# Mutating a minibinder against an ImmA/IrrE family metallo-endopeptidase

The target is an ImmA/IrrE family metallo-endopeptidase from *Enterococcus cecorum*.

Target sequence: MNKALIDELIEKLVKECGTRDPFKIARQKNIIVLEEPLKEIKGYYNKIKRIQMIHINDELEYFERMFVCAHELGHALLHPNDQTNKLSTYSTVSTLKKEGEANYFATNLIVDGTVMWEIENPTNEQIMNFYGIPREMERFINR

Starting binder: MEELIERYRQTVPIVDDDGEEFTVTVTIDTVRDGDVTYLRLTIRVSDDDGTVEVTLEMIHRLR

Modelled complex:
């Protein structure tokens, strides 16, 4: 995973769009965000012709909804033509690399490392609780 | 012998980067076939004159 390239993309997006909110970024990039009853599927990305779509389970609570949107936005921006033609909760080896890139993108888009913290040197747990980052994403937090 | 248990359908007008108008129809079916239940998702994109341009279908087995 090329962290430097993803970091550069995030910086460019935040500057260009004026926000870290993945829903607002998607709108500005003409990426359609739909919320649907997806049962056990949290979300997915697809592209039909030139139309990019992010689909989010309509039962997710706020923080998970934000993270899932950011994750799928990562796919839309990093892997635009590598859409899923199967819905799955698991990945192959090559898909696993792309999932890692989307998770790194989502984590570091949501976590604003430029925010001045009232707590000196916050722990990863404090950062994750504040931004609603899933526990399994701790390894993607930049320190 | 397939049985439709539940259907959700959403139709959304969109405008692409070139200003062209399309309609996206998302259909999500919960389908039972014997002892197995599937989620079947169909996404259809049509232009403003109603011509179907592309359809995508995805299937996921539910627990």
């Amino acid at each position: 995973m090329n962290k430097a390239l993803i970091d550069e993309l995030i910086e460019k997006l935040v500057k260009e769009c004026g926000t870290r909110d993945p829903f607002k970024i998607a709108r500005q990039k003409n990426i359609i965000v739909l919320e649907e009853p997806l049962k056990e599927i949290k979300g997915y990305y697809n592209k039909i012709k030139r139309i990019q779509m992010i689909h989010i389970n309509d039962e997710l609570e706020y923080f998970e909804r934000m993270f899932v949107c950011a994750h799928e936005l990562g796919h839309a921006l990093l892997h635009p033509n590598d859409q899923t033609n199967k819905l799955s909760t698991y990945s192959t080896v090559s898909t696993l690399k792309k999932e890692g890139e989307a998770n790194y993108f989502a984590t570091n888009l949501i976590v604003d490392g430029t925010v001045m913290w009232e707590i000196e040197n916050p722990t990863n747990e404090q950062i994750m609780n504040f931004y609603g980052i899933p526990r399994e994403m701790e390894r993607f937090i930049n320190r | 012998m397939e049985e439709l248990i539940e259907r959700y359908r959403q139709t959304v007008p969109i405008v692409d980067d070139d200003g062209e108008e399309f309609t996206v129809t998302v259909t999500i079916d919960t389908v039972r076939d014997g002892d197995v239940t599937y989620l079947r998702l169909t996404i259809r994109v049509s232009d403003d004159d109603g011509t179907v341009e592309v359809t995508l279908e995805m299937i996921h087995r539910l627990r």

Every structure here is predicted, and every effect comes from comparing modelled interfaces, with nothing measured.

## 1. Y8N and L39I

The first mutant combines Y8N in strand 1 with L39I in strand 3, and predicted affinity falls. Binder Y8 lies against target E36 and P37, whereas the shorter asparagine reaches only P37. Likewise, isoleucine at binder position 39 keeps target K39 but gives up L38. Both mutations thin the cover over one stretch of the target, so either could be responsible. The starting design remains the incumbent.

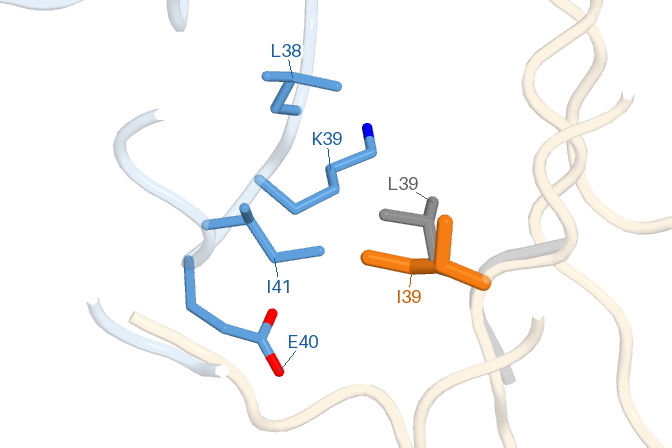
L39I beside target L38, K39, E40 and I41, with the old side chain in gray, the new one in orange and target residues in blue. These views use one predicted model apiece and draw its polar contacts as dashes; only those that persist from model to model count as bonds in the text.

## 2. E6Y and V24K

Pairing E6Y in strand 1 with V24K in strand 2 gives a large predicted loss. In the incumbent, E6 forms a salt bridge with target K39, and V24 rests on target M53. The mutant cannot be placed reliably, so its contacts are unknown. Removing a charge pair and putting a charge into a hydrophobic contact are both plausible causes.

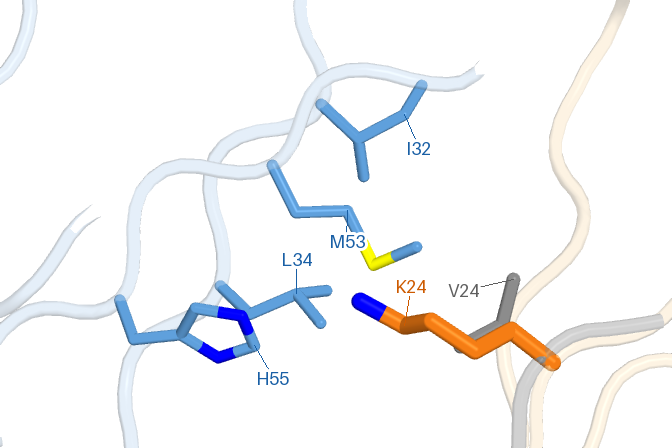
V24K near target I32, L34, M53 and H55, with the mutant laid onto the earlier design's pose.

## 3. D17Q

With D17Q, in the loop after strand 1, computed binding goes up. The aspartate already hydrogen-bonds to target N30. Glutamine keeps that bond and also settles against N30, probably helped by its extra methylene. D17Q is carried forward.

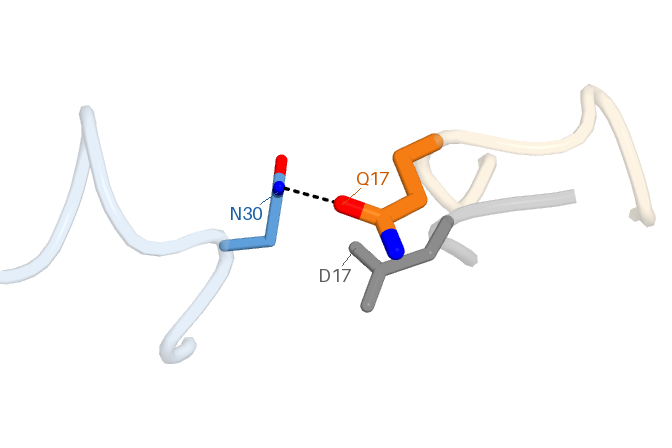
D17Q next to target N30.

## 4. I28N

Predicted affinity rises with I28N in strand 2. Isoleucine offers only a nonpolar surface to target E36, while asparagine hydrogen-bonds to both E36 and the backbone of target P37. An amide seems better matched to this polar patch. Binder L41 also picks up target L38, and the mutant becomes the incumbent.

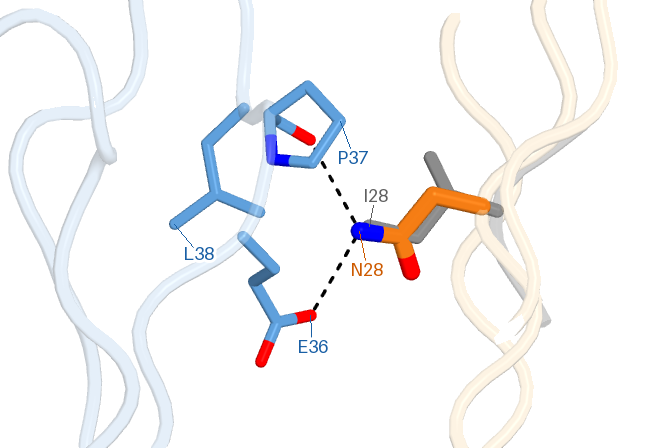
I28N beside target E36, P37 and L38.

## 5. L56Q and M58F

Two mutations in strand 4, L56Q and M58F, together bring a predicted gain. Binder L56 sits against target Y44, T84 and L87. Glutamine instead hydrogen-bonds to target N46, Q83 and the backbone of K47, and leans on I48. At binder position 58, methionine contacts target I41 and L87, while phenylalanine covers Y44, N46 and L87.

The ring may take over the leucine's hydrophobic role while the glutamine reaches polar partners, but neither mutation can be credited alone. Both are kept.

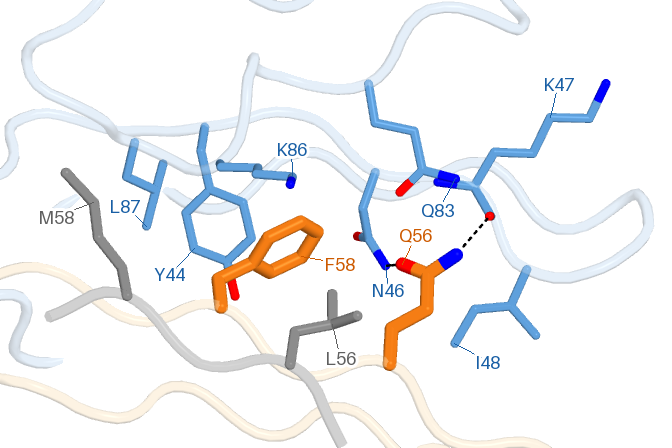
L56Q and M58F among target Y44, N46, K47, I48, Q83 and L87, with the old binder laid onto the new pose.

## 6. N28L and I43D

Computed binding goes down when N28L in strand 2 is combined with I43D in strand 3. Leucine trades the hydrogen bonds to target E36 and P37 for contact with L38. Binder I43 nestles among target Y44, I48 and M53; aspartate loses the latter two and hydrogen-bonds to Y44, N46 and H55. Those bonds may not repay the cost of stripping water from a carboxylate, though the change at position 28 could also explain the loss. Neither mutation is kept.

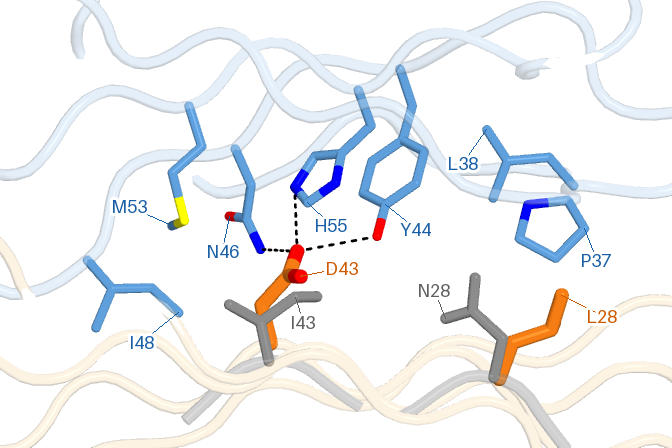
I43D and N28L with target P37, L38, Y44, N46, I48, M53 and H55.

## 7. N28S

N28S leaves predicted affinity about the same. Serine keeps the hydrogen bond to the backbone of target P37 and drops the one to E36. This suggests that the E36 bond is dispensable, and that the advantage over isoleucine lies in a small polar group that can reach the backbone. The incumbent retains N28.

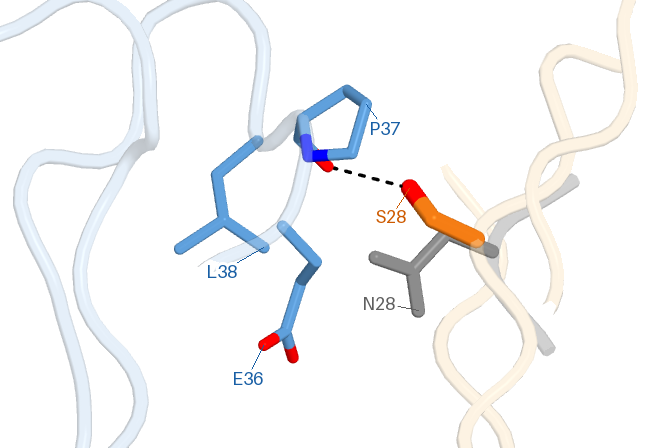
N28S beside target E36, P37 and L38.

## 8. F22L

F22L in strand 2 produces no clear change in computed binding. Phenylalanine rests on target I51, which leucine only grazes. Binder V45 now meets I51 and may compensate, or the ring may simply contribute little. F22 stays.

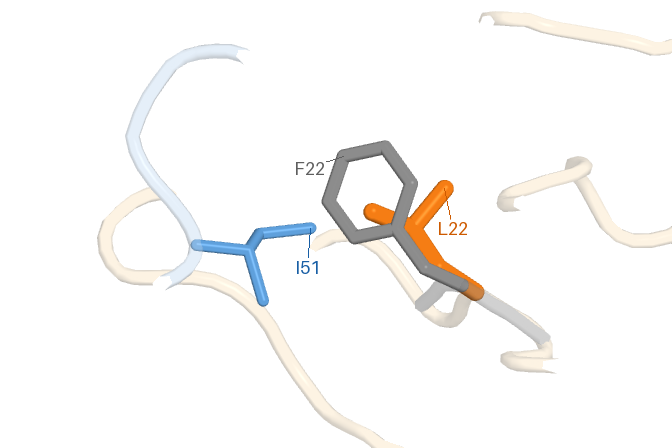
F22L next to target I51.

## 9. V26A

Trimming strand 2 with V26A gives a predicted loss. The valine makes only glancing contact with target L34, E36 and H55, and alanine no longer reaches H55. So small a change hardly explains the result. Binder V12 also loses target L34, so V26 may support the packing around it. The incumbent stands.

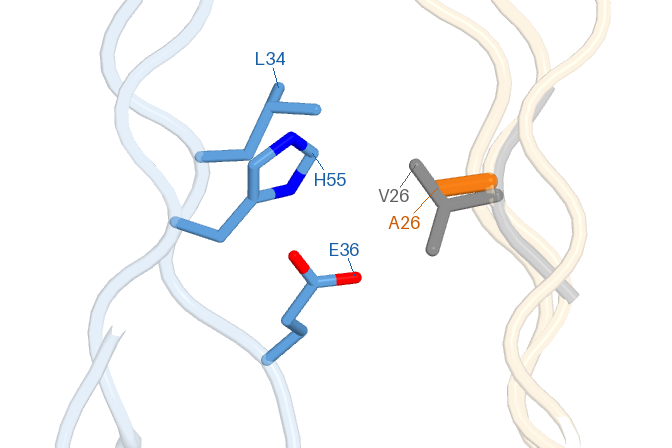
V26A facing target L34, E36 and H55.

## 10. R61V and R63L

With R61V and R63L at the binder's C-terminal end, predicted affinity falls. Both arginines merely brush target E40; the valine does the same, and the leucine finds no consistent partner. These contacts leave the loss unexplained, although removing two positive charges near a glutamate could weaken longer-range attraction. Both arginines stay.

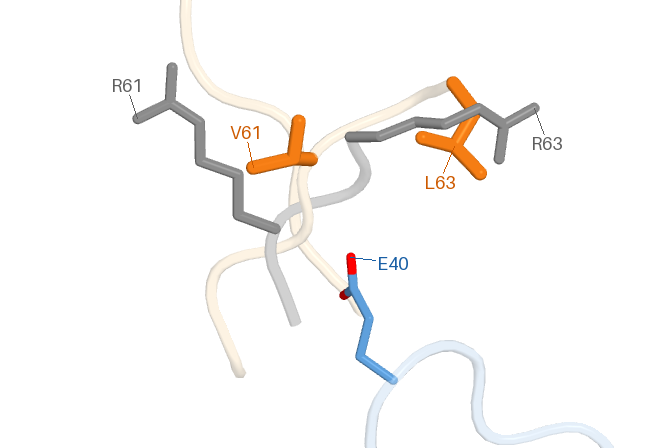
R61V and R63L near target E40, with the old binder laid onto the new pose.

## 11. H60A

H60A in strand 4 sends computed binding sharply down. The histidine hydrogen-bonds to target E40 and the backbone of L87, and fits against E40 and I41, tying together two separate loop segments. Alanine retains only a faint contact with E40. Losing that bridge probably accounts for much of the drop, and H60 is retained.

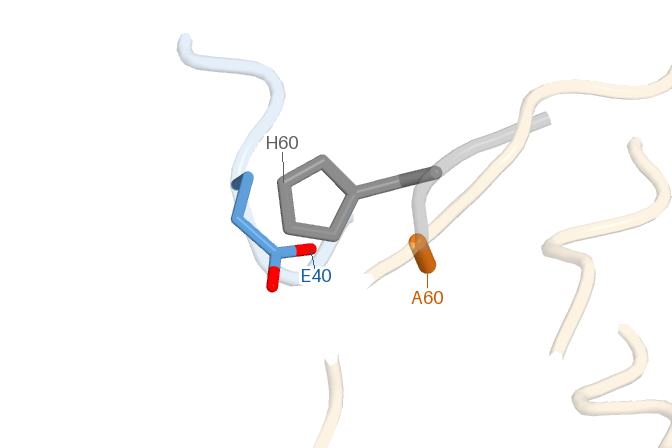
H60A near target E40, with the old binder laid onto the new pose.

## 12. L41S

The strand 3 mutation L41S results in a predicted loss. Leucine sits among target L38, Y44 and L87, while serine offers just a hydrogen bond to Y44. That bond is apparently a poor exchange for filling a hydrophobic site, and the incumbent is unchanged.

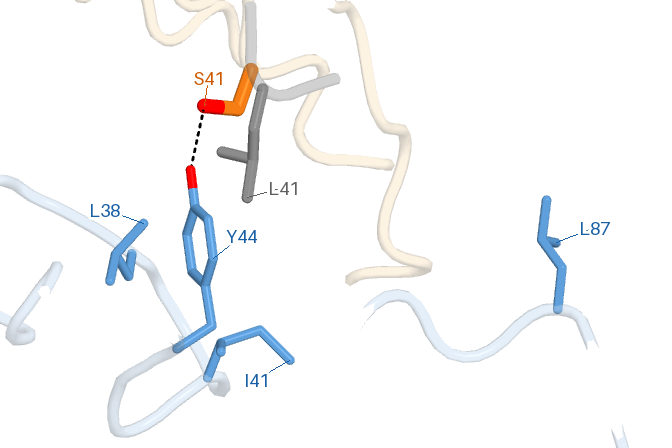
L41S among target L38, I41, Y44 and L87.

## 13. Y8F and F22L

When Y8F is paired with F22L, predicted affinity holds roughly level. Binder F8 lies against target E36 and P37 just as the tyrosine does, and L22 again only skims target I51. Since F22L alone is neutral, the hydroxyl of Y8 appears unnecessary. Neither mutation is adopted.

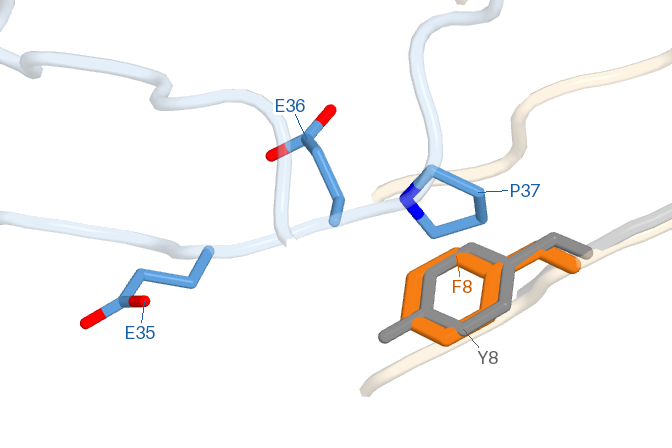
Y8F alongside target E35, E36 and P37.

## 14. Y8L and E20M

Combining Y8L with E20M in strand 2 makes predicted affinity fall steeply. Leucine keeps target P37 but loses E36, as asparagine does in the first mutant. Methionine cannot replace the salt bridge from binder E20 to target R50, and the bridge from binder D18 to R50 disappears too. The missing ring, the missing charge or both could be responsible. The incumbent stays.

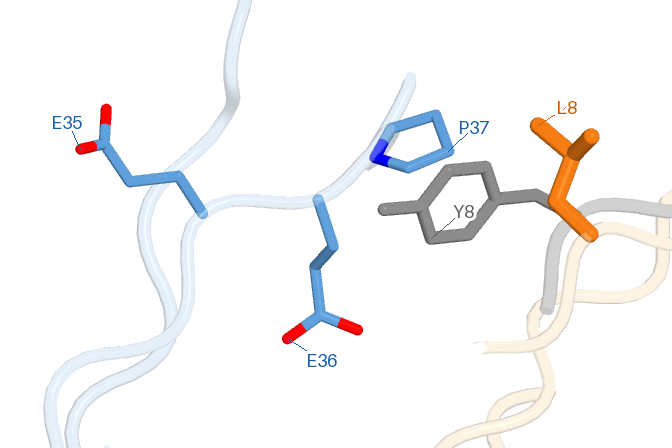
Y8L alongside target E35, E36 and P37.

## 15. F22Y

Computed binding is essentially unchanged by F22Y. Tyrosine meets target I51 as phenylalanine does, and its hydroxyl gains no target partner. Together with F22L, this suggests a fairly tolerant position. The incumbent keeps F22.

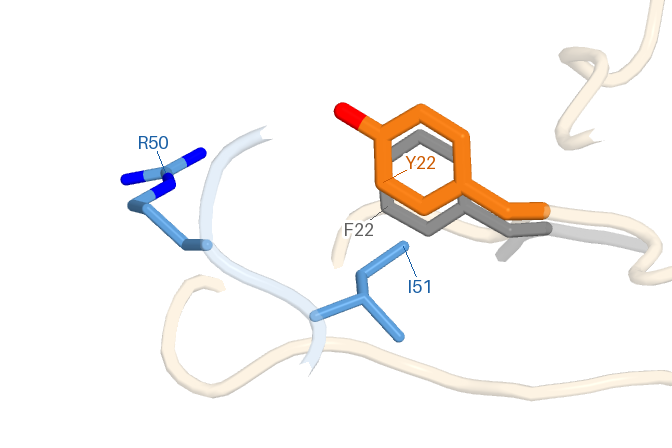
F22Y beside target R50 and I51.

## 16. L41K

L41K brings a large predicted loss. Lysine keeps contact with target L38 and Y44, adds H55 and forms a salt bridge with E36, but gives up L87. Binder V12, I14 and D18 also lose contacts, as they do with L41S. The likely reading of both mutants is that this site prefers a nonpolar side chain, and that a salt bridge does not offset the cost of putting a charge there. L41 stays.

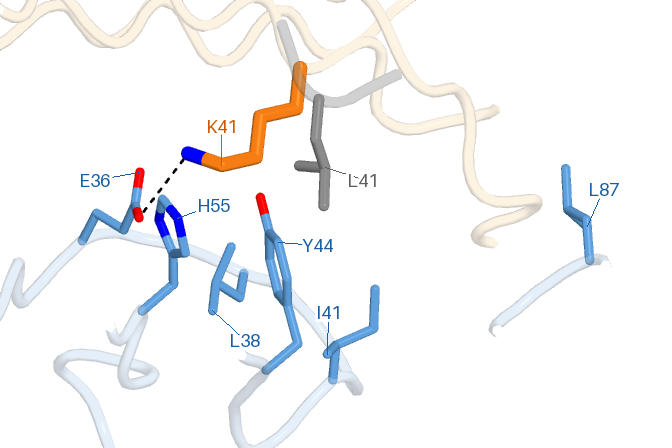
L41K among target E36, L38, I41, Y44, H55 and L87.

## What the target wants from a binder

The best design is mutant 5, which carries D17Q, I28N, L56Q and M58F. Its predicted affinity is far above that of the start, and its interface is modelled with confidence.

Final binder: MEELIERYRQTVPIVDQDGEEFTVTVTNDTVRDGDVTYLRLTIRVSDDDGTVEVTQEFIHRLR

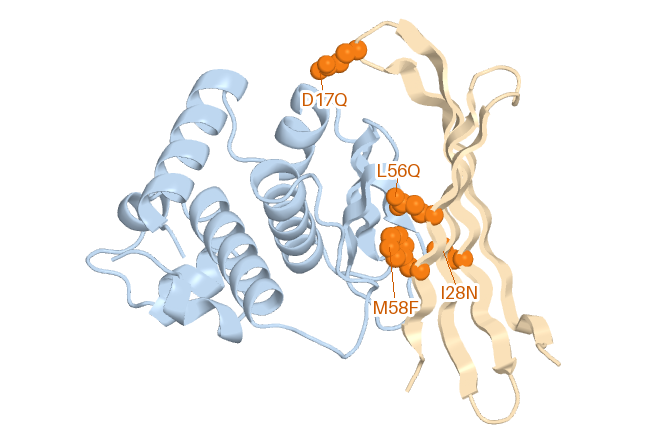
The whole final complex, with the target in pale blue, the binder in pale orange and side chains that differ from the start as orange spheres.

The predictions favor a hydrophobic center, with binder L41, I43 and F58 around target Y44 and nearby L38, I48, M53 and L87. The evidence is clearest for leucine at 41. Valine also does better than alanine at binder position 26, despite its light contacts.

Around that center, they favor uncharged polar side chains, several of which reach the target's backbone. Binder H60 bridges target E40 and L87, asparagine or serine at 28 bonds to target P37, and Q17 meets target N30. Binder Q56, tested only with F58, engages target N46, K47 and Q83.

At the edges, the favored designs keep an aromatic ring at binder position 8 over target E36 and P37, acidic residues facing target K39 and R50, and the terminal arginines, although support for these comes from paired mutations. Binder position 22 accepts phenylalanine, tyrosine or leucine.

The predictions argue against shrinking binder H60 or V26, against serine or lysine at 41 and, less certainly, against charges at 24 or 43. In the hydrophobic center, mutants that trade nonpolar packing at 41 or 43 for hydrogen bonds or a salt bridge all lose predicted affinity.